Substitutions in an antibody Fv modelled against cobalt-precorrin-2 C(20)-methyltransferase

An asparagine at the end of a helix, contacted by both antibody chains, is the most distinctive residue of this site on cobalt-precorrin-2 C(20)-methyltransferase from Methanomicrobia. All structures here are predictions, and every effect on binding is inferred from them by calculation, without measurement.

Target sequence (possibly a single domain): MLIGVGLGPGDPELLTLKAVNILKNSDKVYVPGNMAAKLVKPYATPEILDFPMLRDYDVLNEVWKKNADIIADEARNGTVVFGLIGDPNFFSTFTHLKRVMNKHYPDVETSTVPGISSITSFAARADAEVDTSFEVSDGSETKHKIRLKANRPRQLIEEFSEEGYTDFIFAERLFSDKEVIIKNREDIPEKGNYFSIVYAKKD

Starting Fv: VH: EVQLVQSGGGLVKPGGSLRLSCAASGINIGYLQFSWVRQAPGKGLEWVSVIWPFDFSYYADSVKGRFTISRDNSKNTLYLQMNSLRAEDTAVYYCARFAFNPKGTFGFQYWGQGTLVTVSS VL: DIQMTQSPSSLSASVGDRVTITCRASQSIGNRLNWYQQKPGKAPKLLIYAASNLQSGVPSRFSGSGSETEFTLTISSLHPDDFATYYCQQYLRAYPYTFGQGTKVEIK

Modelled complex:
Amino acid sequence: MLIGVGLGPGDPELLTLKAVNILKNSDKVYVPGNMAAKLVKPYATPEILDFPMLRDYDVLNEVWKKNADIIADEARNGTVVFGLIGDPNFFSTFTHLKRVMNKHYPDVETSTVPGISSITSFAARADAEVDTSFEVSDGSETKHKIRLKANRPRQLIEEFSEEGYTDFIFAERLFSDKEVIIKNREDIPEKGNYFSIVYAKKD
Amino acid sequence: EVQLVQSGGGLVKPGGSLRLSCAASGINIGYLQFSWVRQAPGKGLEWVSVIWPFDFSYYADSVKGRFTISRDNSKNTLYLQMNSLRAEDTAVYYCARFAFNPKGTFGFQYWGQGTLVTVSS
Amino acid sequence: DIQMTQSPSSLSASVGDRVTITCRASQSIGNRLNWYQQKPGKAPKLLIYAASNLQSGVPSRFSGSGSETEFTLTISSLHPDDFATYYCQQYLRAYPYTFGQGTKVEIK
């Protein structure tokens, strides 16, 4: 199994308890660089796997395939952690590693564990209050939506479909004993509660 | 010192149910893979099931749909729930840890002592 | 599934003999092969991992060789403690892990 573990923004006190427990109790820990390695070292012995920032996609994909080959042999038989700054699901090198793993090594399970992202870390550090809808962007075209308090998830999906969104996830009460995650559009309920979220993606 | 201490075997009728337990010490089971491996009397070893972090699990075809592997992290204990038992399920059942250590081990390094399950009328 | 076939199924030998056990995989597995020793009433014990590496605490009279589809466990000089059943196991694929049928080494 390969687990992408978010290490938070760089402060050792902003590691989650779950991240620390996984780091201490896994078979192998990889990190992409020295900053992540420093956060891991109190709990495990990390090995650095470099993911260079290259313009040439063919060279970049070849490097990532080589790193995936190293990880796959180990993750087929043990619990392998890839520790990253921030969160593994937001603007993260782990997202591409996961795609390469799923394509070439579908027999290896992959999962992620959240960490404190730069988005929420910025707001805390800069004392920025966000109490309405807001936007996070890297300057590219918006292709993702996360709608909180999704009381009418099927209505939202219809509205998002008219805007060109094609892939949807419904989630309710995440990280509780009543957690629901539905990825099949046909199974998504007509009504959700206050803790309901709809995710939408377009190509 | 990693130790795996098993319990819960015995005699059960065909179609019955039994739950095996494997209590671990010296290792935290929550984020590691663990397997059940069985051995019928006078026969070889057969892998039965594996559990991974986040409760991903896989089963041998011979037990799929009848057996369920699980764990309780608060008790550091692994379980095998066996339902719809058949005579061919008669075996010694081992819980086992497939250890991966880049410094010297890739395999079932740690085994429980084994638990006999007998399925007969 | 990857099938593992051991040869011989049993053998008789004397203390001091050189013993050789072979294991064949139904497809190439690289070096992803383990050897276990099992005594009656006991759990298996890992001897060799990755085809040729001795597990910590295993006597140097045990050695493993081979790759791809053909593998050998050798006991250079048999000791009284070595009378047991030996199993090979592949770990190229975890679902399922598969074992050879075993080789029983008996006192002559």

Numbering is sequential along each chain. Antibody residues are marked HC (heavy chain) or LC (light chain), and unmarked residues belong to the target. The asparagine is Asn77, which initially hydrogen bonds with HC Gln33, LC Tyr91 and LC Tyr97. Each mutant is built on, and compared with, the best design so far, called the working design.

Threonine in place of HC Ser57, in CDR-H2, is predicted to be neutral. Neither residue makes steady contact with the target, so the added methyl group has little to act on. Serine stays.

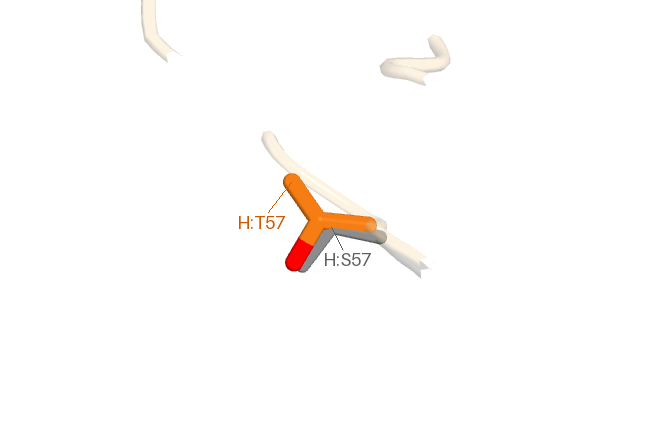
Threonine in place of HC Ser57, with no target residue near enough to draw; close-ups show old side chains in gray, new ones in orange and target residues in blue. Each close-up shows one of several predicted models, with close polar atoms joined by dashes; some don't hold up in repeat predictions, and the text doesn't count them.

Glycine in place of HC Leu32, in CDR-H1, is strongly disfavored by the calculation. Leucine rests against Asn25 and Ser26, whereas the mutant cannot be placed on the target with confidence. Removing the side chain probably sacrifices this packing and loosens the loop, and leucine is kept.

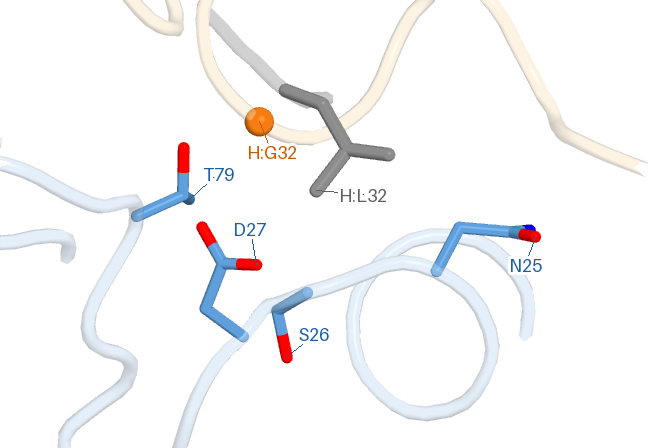
Glycine in place of HC Leu32, overlaid on the earlier design's pose, with Asn25, Ser26, Asp27 and Thr79.

The mutant with tyrosine in place of HC Phe54 is expected to be a much weaker binder. This CDR-H2 phenylalanine lies on Met1, Ile3, Ser111 and Val113, a largely nonpolar patch of strand residues. Tyrosine holds Met1 and Ser111 but loses the two branched side chains, suggesting that its hydroxyl fits poorly there. It is not adopted.

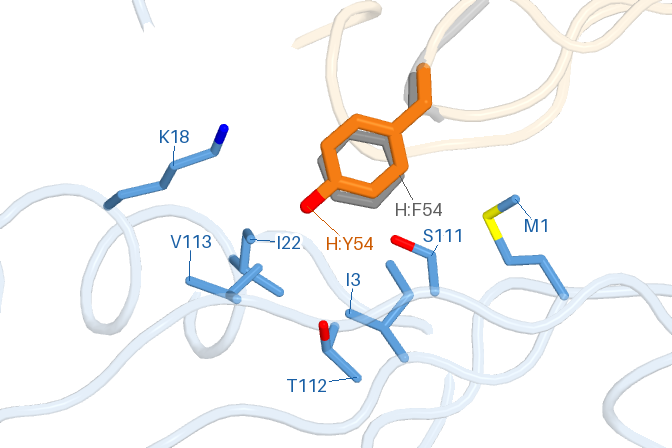
Tyrosine in place of HC Phe54, with Met1, Ile3, Ser111 and Val113 among the target residues shown.

Lysine in place of HC Phe56, also in CDR-H2, is expected to enhance affinity. The ring merely packs against Met1 and Glu109. Lysine still touches Met1, while forming a salt bridge with Glu109 and a hydrogen bond to the Thr110 backbone; elsewhere, HC Phe106 gains contact with Glu74. A polar group plausibly suits the carboxylate better than a ring does. This mutant becomes the working design.

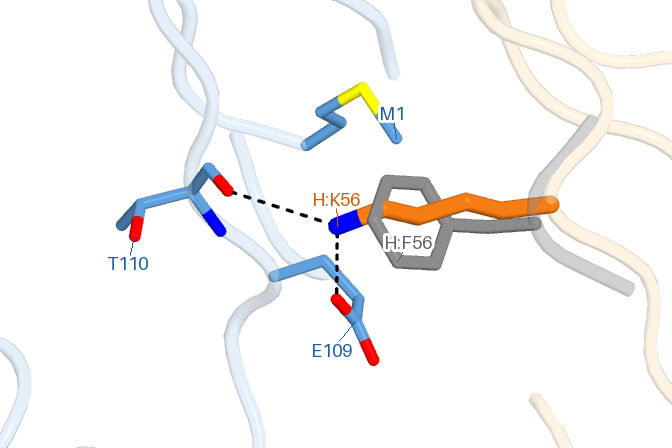
Lysine in place of HC Phe56, with Met1, Glu109 and Thr110.

Arginine in place of HC Phe106, in CDR-H3, is computed to be favorable. Packing against Glu74 and Asn77 gives way to a salt bridge with Asp73. A long, positive side chain seems to complement this acidic stretch of helix, and the arginine is carried forward.

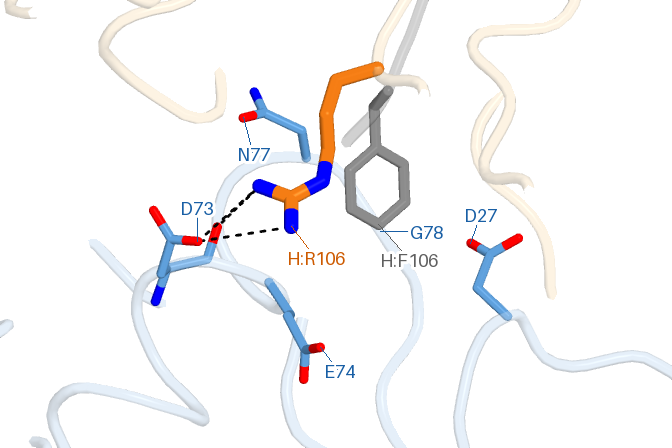
Arginine in place of HC Phe106, near Asp73, Glu74 and Asn77.

Lysine in place of HC Leu32, isoleucine in place of HC Phe100 and valine in place of LC Ala94 are together predicted to be neutral. The lysine trades packing on Asn25 and Ser26 for a hydrogen bond to the Asn25 backbone. The isoleucine, in CDR-H3, keeps Asp27 and Gly78 but exchanges Glu74 for Asn77. The valine, in CDR-L3, packs against Arg76 where alanine made a backbone-to-backbone hydrogen bond. HC Arg106 also loses its salt bridge. Gains and losses may cancel, and none of the three is retained.

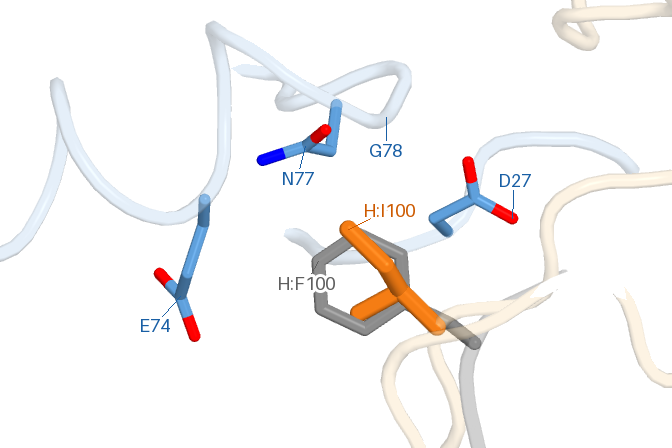
Isoleucine in place of HC Phe100 in the triple mutant, with Asp27, Glu74, Asn77 and Gly78.

Glutamate in place of LC Tyr91, in CDR-L3, is expected to reduce affinity. The backbone hydrogen bond to Asn77 survives, but a second hydrogen bond replaces the ring's packing, while LC Tyr97 gains packing on Asn77. The cost may come from losing the ring or from bringing negative charge toward an acidic helix. Tyrosine remains.

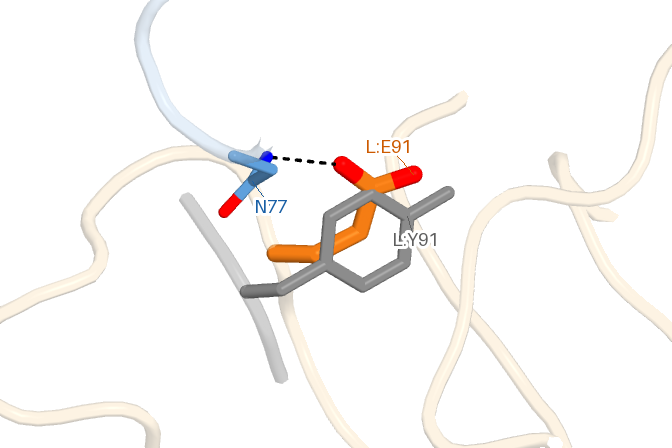
Glutamate in place of LC Tyr91, beside Asn77.

On its own, isoleucine in place of HC Phe100 is expected to leave affinity about the same. It preserves contact with Asp27, Glu74 and Gly78 and adds Asn77. An aromatic ring thus appears unnecessary here, but the working design is unchanged.

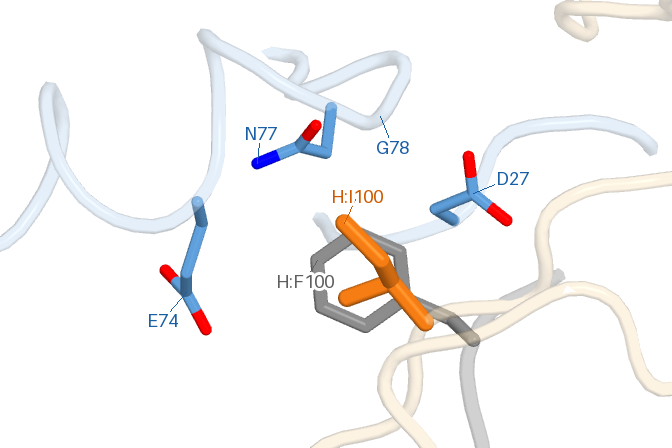
Isoleucine alone in place of HC Phe100, with Asp27, Glu74, Asn77 and Gly78.

The calculation neither favors nor disfavors threonine in place of HC Asn28. Both small polar residues lean on Asn25 from CDR-H1 and seem interchangeable. Asparagine is left in position.

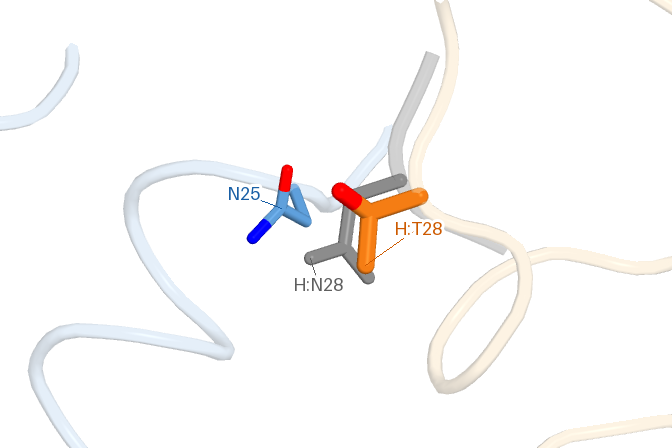
Threonine in place of HC Asn28, beside Asn25.

Tryptophan in place of HC Pro53, in CDR-H2, is predicted to be highly deleterious. Proline fits against Met1, Ile3 and Thr79, and with tryptophan no reliable binding arrangement emerges. The indole is probably too large, and the loop may also miss proline's rigidity. The mutant is dropped.

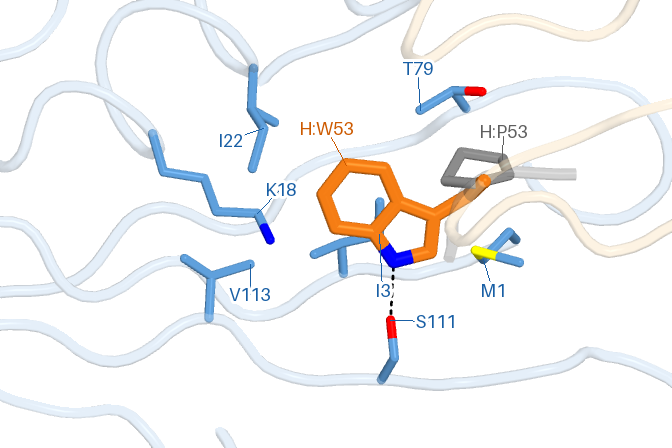
Tryptophan in place of HC Pro53, with nearby residues including Met1, Ile3 and Thr79.

A mutant combining glutamate in place of HC Gly30, valine in place of HC Phe100 and tyrosine in place of LC Arg32 is expected to be a stronger binder. HC position 30, in CDR-H1, has no steady target contact before or after. Valine keeps Asp27, Glu74 and Gly78 and adds Asn77. In CDR-L1, tyrosine converts a salt bridge with Asp73 into a hydrogen bond and packs against Arg76. LC Leu92 gains contact with Arg76 as HC Trp52 loses it, and LC Tyr97 now packs on Asn77. Closer light-chain packing may help, but no single substitution can be credited. All three enter the working design.

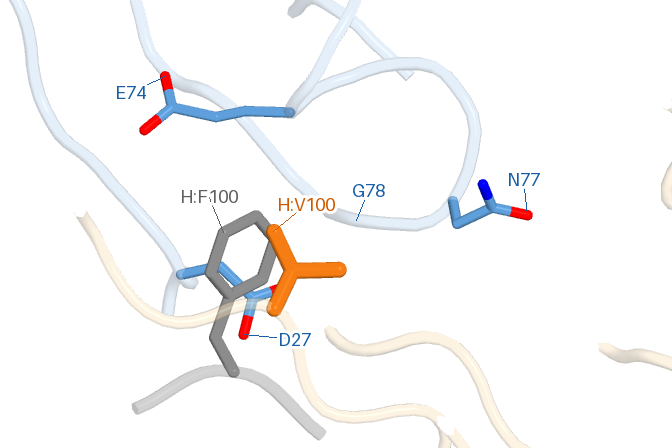
Valine in place of HC Phe100 in the triple mutant, with Asp27, Glu74, Asn77 and Gly78.

Asparagine in place of LC Ala94 is computed to make little difference. Alanine by now only grazes Asn77, whereas asparagine hydrogen bonds to the Arg76 backbone, and HC Glu30 gains a bond to Asn21. These bonds may do little more than replace bonds to water. Alanine is kept.

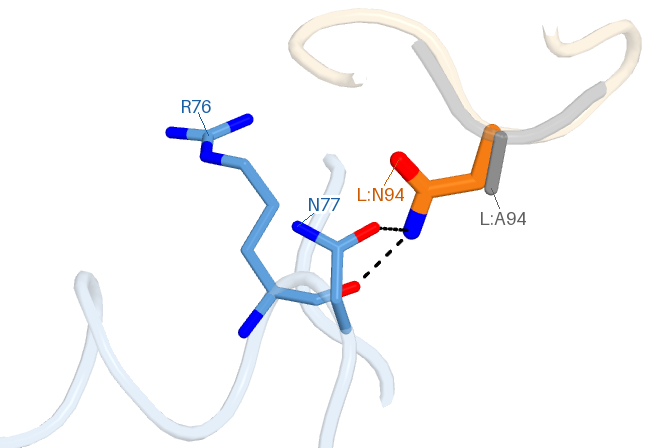
Asparagine in place of LC Ala94, with Arg76 and Asn77.

Proline in place of HC Arg97, in CDR-H3, is expected to reduce affinity sharply. The salt bridge with Asp27 disappears, and proline finds no lasting contact. CDR-H1 loses packing on Asn25 and Ser26 and its backbone hydrogen bond to Thr79, while LC Arg93 comes close to the like-charged Arg76. New contacts of HC Tyr31 with Lys18 and HC Arg106 with Asn77 do not compensate. Such scattered changes suggest a backbone disturbance on top of the lost charge. Arginine stays.

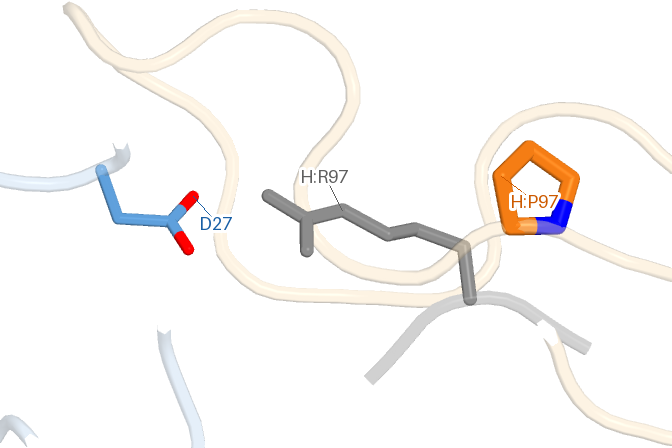
Proline in place of HC Arg97, near Asp27.

Histidine in place of HC Phe98, the next residue of CDR-H3, is computed to be very unfavorable. Both rings pack against Asn77, so the contacts do not explain the drop. The smaller, more polar ring may fill the space less well, and it is not taken forward.

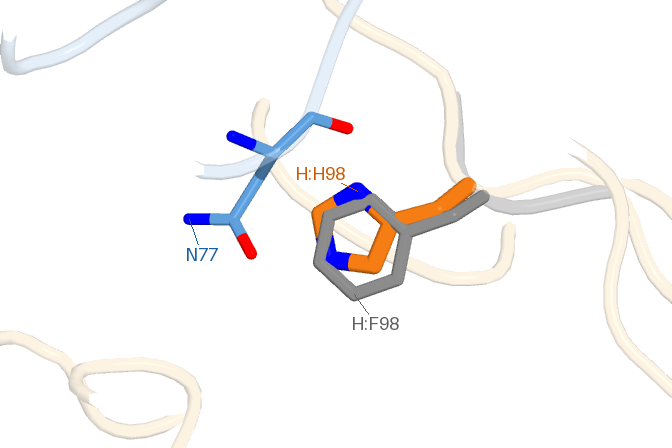
Histidine in place of HC Phe98, beside Asn77.

Leucine in place of LC Tyr32 is predicted to be neutral. It still packs on Arg76, although the hydrogen bond to Asp73 is lost, as is the contact of LC Leu92 with Arg76. Neither lost interaction therefore seems essential. The working design keeps tyrosine.

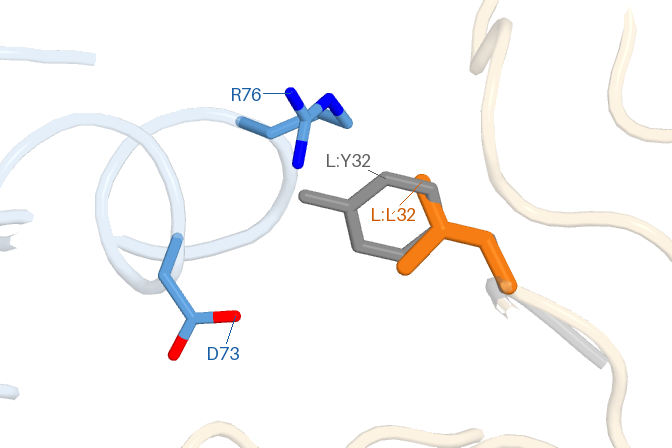
Leucine in place of LC Tyr32, with Asp73 and Arg76.

With serine in place of HC Lys56, the mutant is expected to bind about equally well. A hydrogen bond to Glu109 replaces the salt bridge, and HC Tyr58 stops packing against that residue. This suggests that lysine's earlier advantage over phenylalanine owes more to polarity than to charge. Lysine is retained.

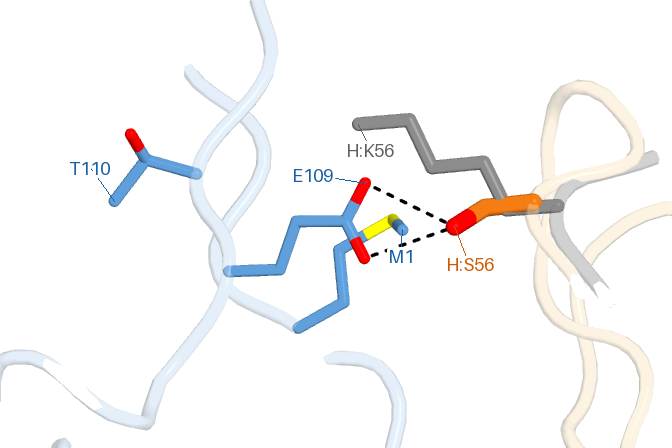
Serine in place of HC Lys56, with Met1, Glu109 and Thr110.

Leucine in place of HC Phe98 is disfavored by the calculation. Contact with Asn77 persists and HC Glu30 gains a hydrogen bond to Asn21, so again the contacts offer no explanation. Taken with histidine, the result suggests a need for a ring that is both large and nonpolar. Phenylalanine stays.

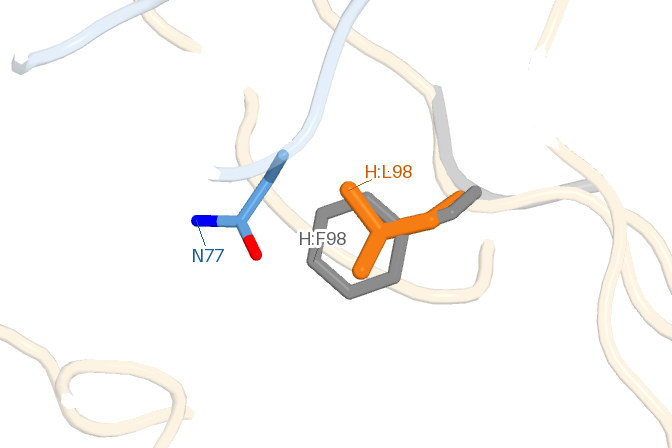
Leucine in place of HC Phe98, beside Asn77.

The best design overall carries HC Glu30, Lys56, Val100 and Arg106 with LC Tyr32. Its interface is predicted with confidence, and it is expected to be a much stronger binder than the starting Fv.

Final Fv: VH: EVQLVQSGGGLVKPGGSLRLSCAASGINIEYLQFSWVRQAPGKGLEWVSVIWPFDKSYYADSVKGRFTISRDNSKNTLYLQMNSLRAEDTAVYYCARFAVNPKGTRGFQYWGQGTLVTVSS VL: DIQMTQSPSSLSASVGDRVTITCRASQSIGNYLNWYQQKPGKAPKLLIYAASNLQSGVPSRFSGSGSETEFTLTISSLHPDDFATYYCQQYLRAYPYTFGQGTKVEIK

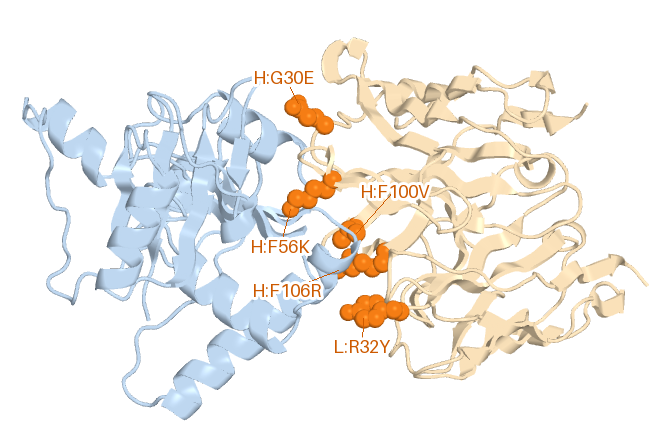
The whole final complex, with the target in pale blue, the Fv in pale orange and side chains that differ from the start as orange spheres.

On this target, the predictions favor close nonpolar packing flanked by polar partners for the acidic residues. The patch around Met1 and Ile3 suits compact HC Pro53 and hydroxyl-free HC Phe54. Asn77 is best enclosed by aromatic HC Phe98 and LC Tyr91, alongside hydrogen bonds from HC Gln33 and LC Tyr97, neither of which was varied. Arginines at HC 97 and 106 are favored opposite Asp27 and Asp73, while Glu109 accepts lysine or serine at HC 56. There is latitude at HC 28, 57 and 100 and at LC 94, and either tyrosine or leucine at LC 32 can cover Arg76. The calculations argue against glycine at HC 32, great bulk at HC 53, a hydroxyl at HC 54, proline at HC 97, smaller residues at HC 98 and glutamate at LC 91.